The starting design was a 126-residue nanobody, modelled against a plasmid stabilization protein from Candidatus Daviesbacteria. All structures and binding outcomes here were computed, and none was measured.

Target sequence: MYQISFSRNALKSLKKFPVADQIRIKKVFQKIKENPFSLDVKKLGSPHKTSHRIRTGSYRIFLDIDATSKVILVADIIRRTTPTYH

Starting nanobody: QVQLQESGGGLVQAGGSLRLSCAASGGDFDFYSMAWFRQAPGKAREFAAGITSFGGRIDYEDSVKGRFTISRDNAKNTMYLQMNSLKPEDTAVYYCAANPRAPRGGRWDPSGMEYWGKGTQVTVSS

Residues were numbered sequentially along each chain, without an antibody scheme. The nanobody sat across the target's N-terminal strand, Gln3 to Phe6, and the helical surface beside it. From CDR1, Phe31 lay in a patch formed by target Phe6, Leu11, Leu14, Lys26 and Phe29, while Asp28 and Asp30 made salt bridges to target Lys26. From CDR2, Phe54 covered the adjoining surface around target Phe29 and Gln30. CDR3 followed the strand, where the backbones of Pro100 and Ala102 hydrogen-bonded to target Phe6 and Ser5, respectively. Binder Glu114 paired with target Arg8.

The mutant Ser53→Asp/Gly55→Ser ranked far worse than the starting design, which remained the baseline. Ser53 had hydrogen-bonded to the backbone of target Ile4 and rested against Phe6, while Gly55 only grazed target Met1. The mutant could not be placed reliably. A carboxylate beside an aromatic patch may have been costly to desolvate, but the two substitutions were not separated.

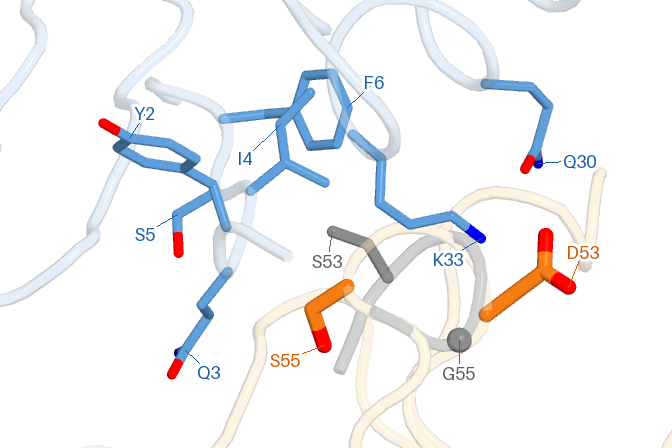
Ser53→Asp/Gly55→Ser near target Ile4, Phe6 and Lys33, with old side chains gray, new ones orange and target residues blue. Dashes in these pictures mark polar contacts in a single prediction; the text counts only contacts that most of the models share.

Asp30→Lys/Phe31→Tyr was predicted to bind far worse and gave no dependable binding geometry. Lysine put a positive charge where Asp30 had paired with target Lys26, and tyrosine added a hydroxyl to a ring in largely nonpolar surroundings. Either could have caused the loss.

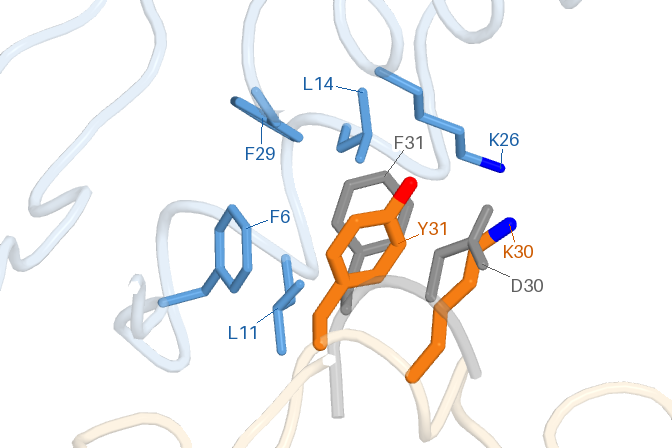
Asp30→Lys/Phe31→Tyr with target Phe6, Leu11, Leu14, Lys26 and Phe29.

Ser53→Ala/Pro100→Leu ranked better and became the baseline. Ala53 gave up the hydrogen bond to target Ile4 but stayed against Phe6. Leu100 lacked proline's backbone hydrogen bond in this model, yet it kept the contact with target Leu11 and extended its packing to Phe6 and Arg8. The added nonpolar contact plausibly outweighed the lost bonds.

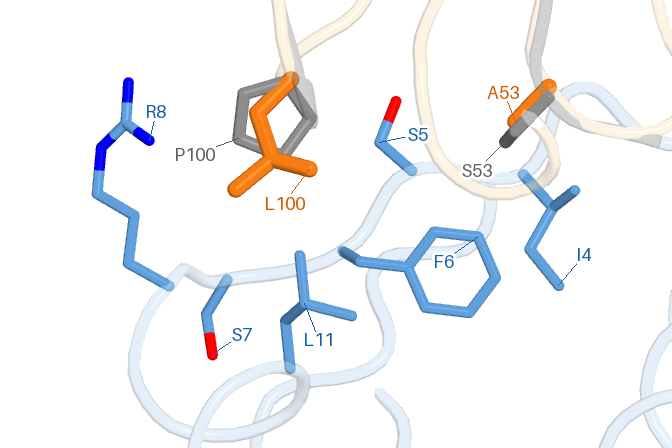
Ser53→Ala/Pro100→Leu beside target Ile4, Phe6, Arg8 and Leu11.

Ala53→Ser/Gly56→Arg scored far below the new baseline, with no trustworthy placement. Ala53 had leaned on target Phe6, and Gly56 had lain just within reach of target Met1, Tyr2 and Lys33. The restored hydroxyl, a bulky cation near that lysine, or both may have unsettled CDR2.

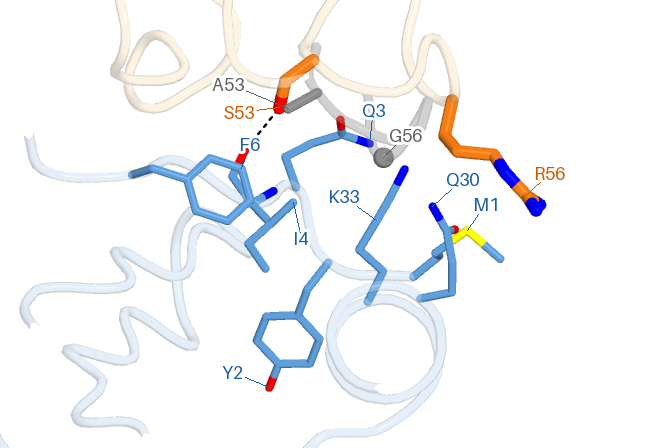
Ala53→Ser/Gly56→Arg with target Met1, Tyr2, Phe6 and Lys33.

Arg101→Ile improved predicted binding and was carried forward. Arginine had rested on target Leu73, whereas isoleucine only brushed target Ser5, Phe6 and Leu73, so the contacts did not explain the gain. One possibility was that a β-branched residue favored an extended backbone alongside the target strand.

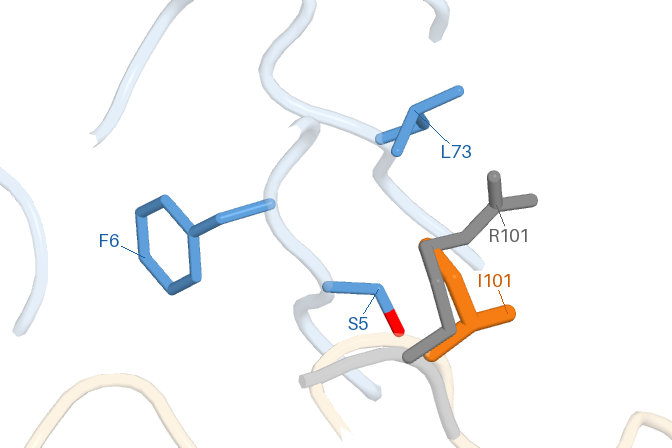
Arg101→Ile next to target Ser5, Phe6 and Leu73.

Ala53→Ser, on its own, was expected to reduce affinity sharply. Serine regained the hydrogen bond to the backbone of target Ile4 and, like alanine, touched Phe6. That bond apparently did not repay the cost of taking a hydroxyl out of water. This comparison isolated the value of Ala53, which was retained.

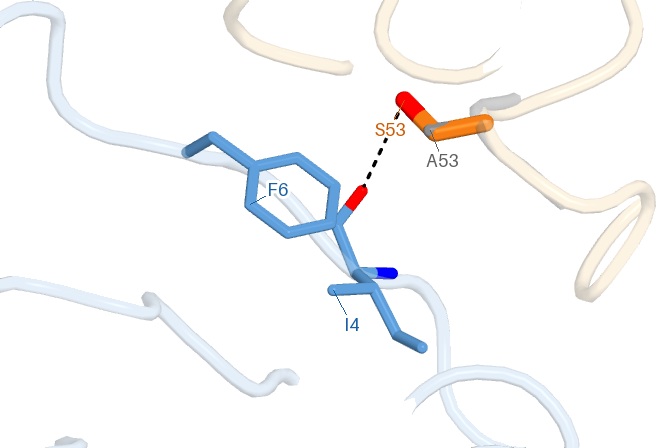
Ala53→Ser beside target Ile4 and Phe6.

Ala102→Pro/Glu114→Asp ranked far worse, and its position on the target was uncertain. Ala102 had touched target Gln3 and bonded through its backbone to target Ser5. Proline, with its constrained ring and missing amide hydrogen, may have disrupted that arrangement. The shorter aspartate may also have fallen short of target Arg8.

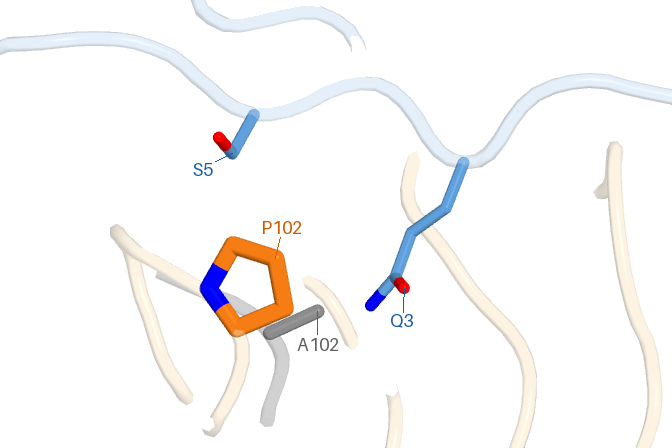
The Ala102→Pro substitution with target Gln3 and Ser5.

For Gly56→Leu/Glu114→Asp, predicted binding was greatly reduced, and no convincing complex emerged. Leucine added bulk where glycine had skimmed target Met1, Tyr2 and Lys33, and the acidic partner of target Arg8 was again shortened. Both Asp114 mutants carried another substitution, so its own effect was unresolved.

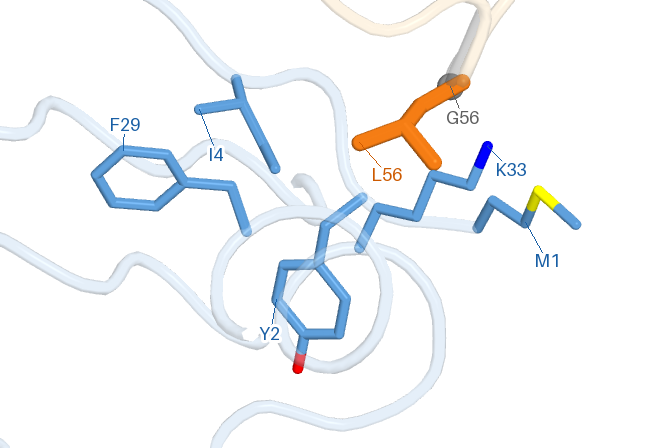
Gly56→Leu overlaid on the earlier design's pose, near target Met1, Tyr2 and Lys33.

Phe31→Met/Ser33→Gln was predicted to bind better and became the baseline. Flexible Met31 reached the same target residues as the phenyl ring had. Ser33 had scarcely reached target Ile4, but the longer glutamine hydrogen-bonded to its backbone. Nearby, Leu100 gained a backbone hydrogen bond with target Phe6, Ala53 eased away from that residue, and Phe54 traded contact with target Lys26 for Lys33. Better anchoring along the strand was a plausible source of the gain.

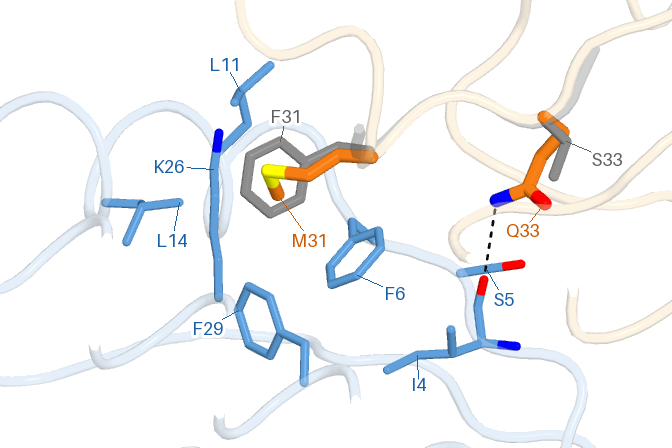
Phe31→Met/Ser33→Gln with target Ile4, Phe6, Leu11, Leu14 and Phe29.

Gly56→Arg alone scored far below the baseline and could not be positioned with confidence. Glycine's contacts with target Met1, Tyr2 and Lys33 had been marginal, so little direct interaction was at stake. The loop may have needed glycine's backbone freedom, or target Lys33 may have repelled the arginine.

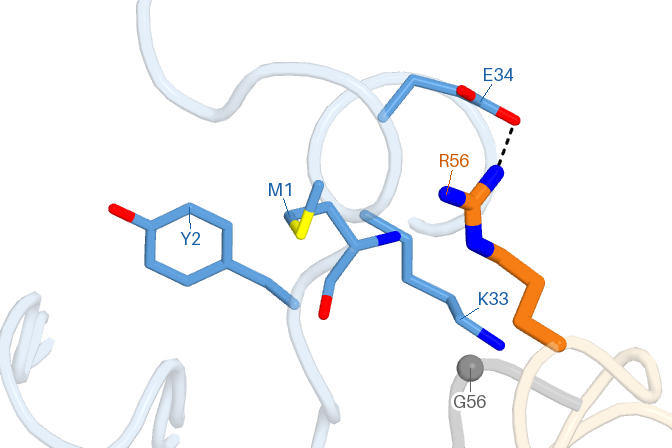
Gly56→Arg near target Met1, Tyr2, Lys33 and Glu34.

Asp30→Gln/Ala102→Tyr was expected to reduce affinity greatly, and its binding mode was unresolved. Glutamine removed a charge that had paired with target Lys26. Tyrosine placed a large ring where alanine had fitted close to target Gln3 and Ser5, possibly forcing CDR3 off the strand.

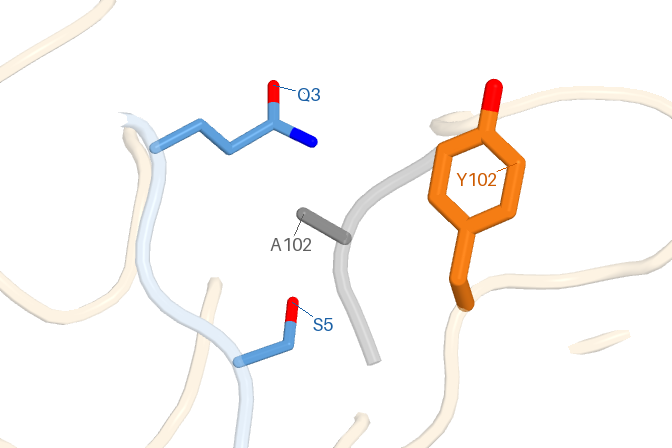
Ala102→Tyr superimposed on the earlier design's pose, with target Gln3 and Ser5.

Arg57→Asn/Pro103→Asn ranked far worse, without a reliable model of the complex. Arg57 had only a glancing contact with target Gln3, whereas the backbone of Pro103 had hydrogen-bonded to it. Losing proline's rigidity could have loosened CDR3, although a role for Arg57 was not excluded.

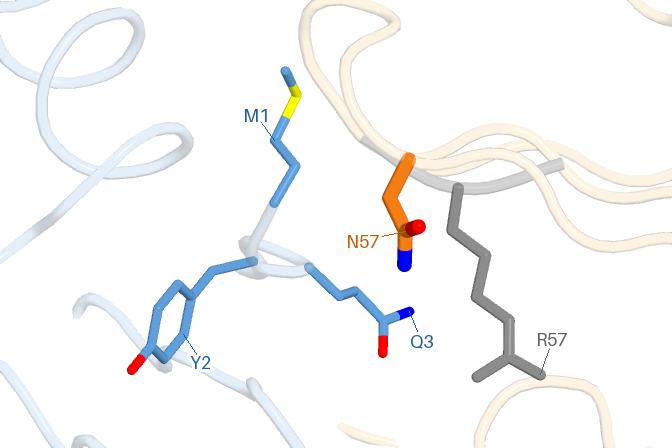
The Arg57→Asn substitution near target Met1, Tyr2 and Gln3.

Ala53→Ile/Ala102→Ser was predicted to bind far worse and found no well-defined placement. Ala53 had sat lightly against target Ile4, Phe6 and Lys33, in a space perhaps too tight for isoleucine. Serine also added polarity where Ala102 had met target Gln3, so the cause could not be assigned.

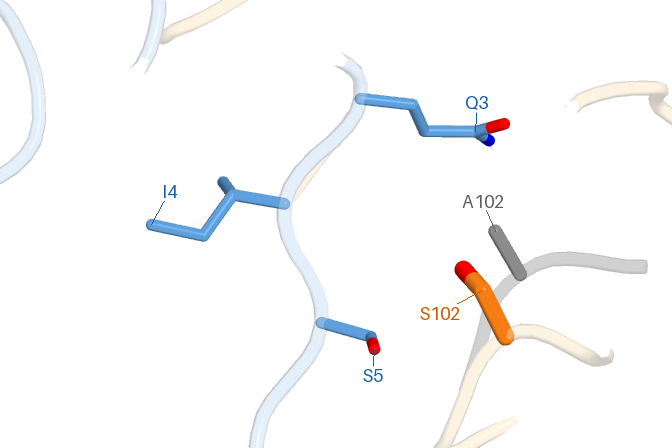
The Ala102→Ser substitution alongside target Gln3, Ile4 and Ser5.

The reversion Gln33→Ser sharply reduced predicted binding and left the orientation uncertain. It removed the side chain that had bonded to the backbone of target Ile4, a gap serine was probably too short to span. Gln33 therefore mattered with Met31 present, and it was kept. Whether methionine itself improved on phenylalanine was not established.

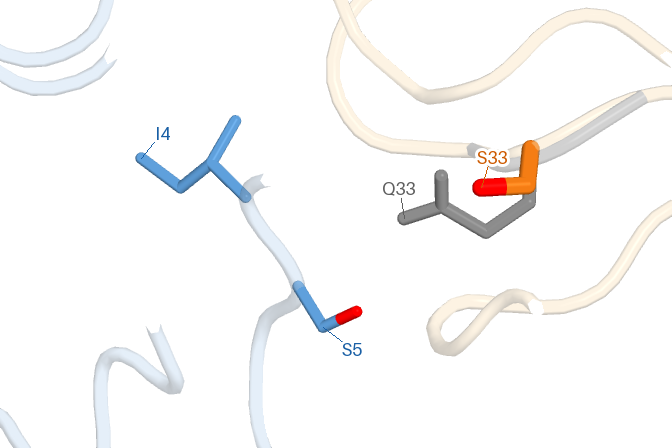
Gln33→Ser overlaid on the earlier design's pose, beside target Ile4 and Ser5.

Gly56→Glu/Ile101→Val ranked worse than the baseline. Unlike glycine, Glu56 pressed against target Met1, Gln3 and Lys33 and hydrogen-bonded to the Ile4 backbone. Val101 settled on target Ser5, which isoleucine had only brushed, and binder Tyr32 and Phe54 picked up target Leu11 and Ile4, respectively. However, Met31 lost target Phe29, and the Phe54 backbone lost its bond to target Lys33. The new contacts may have come at the expense of more valuable ones.

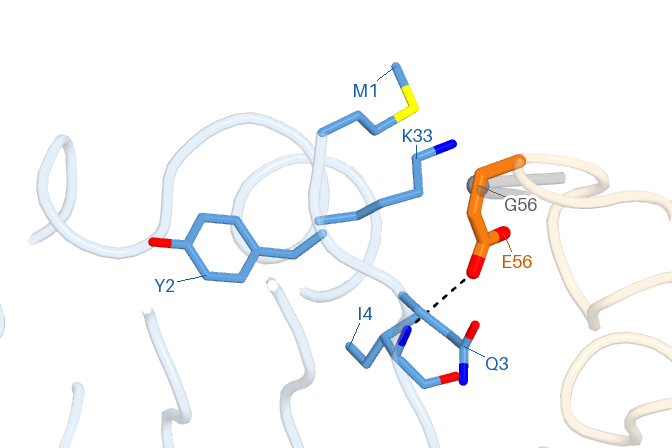
The Gly56→Glu substitution with target Met1, Gln3, Ile4 and Lys33.

Gly56→Glu/Arg57→Lys scored far below the baseline. Glu56 made the same contacts as in the preceding mutant, the same gains and losses appeared elsewhere, and Ile101 now rested on target Ser5. Lys57, like arginine, hardly reached target Gln3. The repeated pattern pointed to Glu56 as the cause of the rearrangement, but the contacts did not explain the larger drop.

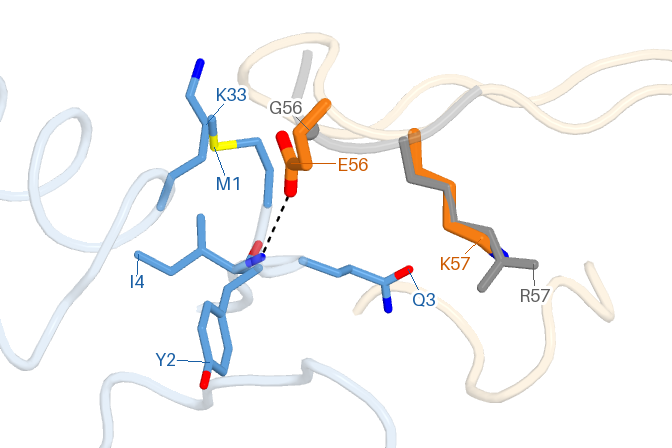
Gly56→Glu/Arg57→Lys near target Met1, Gln3, Ile4 and Lys33.

Met31→Val/Ala102→Ser was predicted to bind far worse. Valine kept target Phe6 and Leu11 but no longer reached Leu14, Lys26 or Phe29, and binder Asp28 lost touch with target Leu11. Ser102 preserved alanine's contacts and added a hydrogen bond to target Ser5. The underfilled hydrophobic patch seemed the likelier cause, though neither substitution was tested alone.

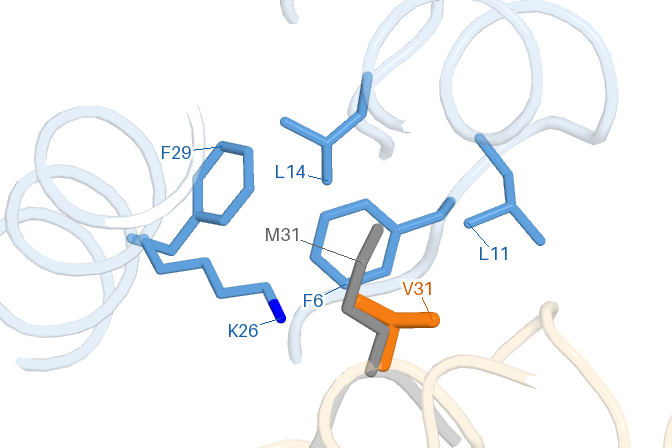
The Met31→Val substitution with target Phe6, Leu11, Leu14, Lys26 and Phe29.

Leu100→Met ranked far worse and yielded no dependable complex. Leucine had lain against target Phe6, Arg8 and Leu11 while its backbone bonded to that of Phe6. Methionine is also nonpolar and similar in size, which suggested that leucine's branched shape or lower flexibility mattered here.

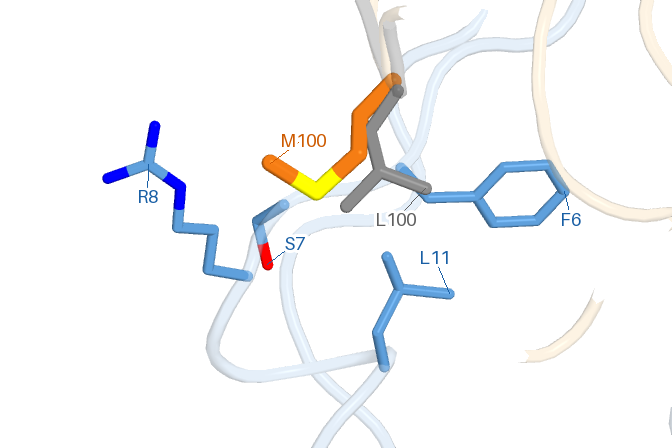
Leu100→Met beside target Phe6, Ser7, Arg8 and Leu11.

The best design overall carried Phe31→Met/Ser33→Gln/Ser53→Ala/Pro100→Leu/Arg101→Ile. It ranked far better than the starting nanobody, and its interface was predicted with moderate confidence.

Final nanobody: QVQLQESGGGLVQAGGSLRLSCAASGGDFDMYQMAWFRQAPGKAREFAAGITAFGGRIDYEDSVKGRFTISRDNAKNTMYLQMNSLKPEDTAVYYCAANLIAPRGGRWDPSGMEYWGKGTQVTVSS

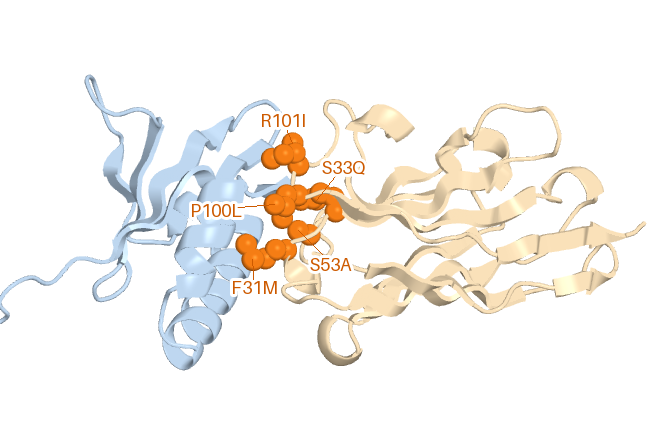
The whole final complex, with the target pale blue, the binder pale orange and side chains that differ from the start as orange spheres.

The predictions favored a binder that covered the hydrophobic patch around target Phe6 while hydrogen-bonding along the adjacent strand. For the patch, they favored a long nonpolar side chain at binder position 31 and leucine at 100, alongside the aromatic Phe54, which was never varied. The strand was held by the Gln33 side chain reaching target Ile4 and by the backbones of binder Leu100, Ala102 and Pro103. Small, nonpolar alanine was preferred at binder position 53, glycine at 56, and isoleucine over arginine at 101. At the rim, acidic Asp28, Asp30 and Glu114 complemented the target's basic Lys15, Lys26 and Arg8.

The clearest things to avoid in the binder, each tested alone, were serine at 33 or 53, arginine at 56 and methionine at 100. Paired substitutions argued more tentatively against a short or hydroxyl-bearing side chain at 31, other replacements of Gly56, changes to Ala102 or Pro103, and altering Asp30 or Glu114. Extra hydrogen bonds did not by themselves improve predicted binding, particularly when they brought polarity next to target Phe6 or came with poorer filling of the hydrophobic patch.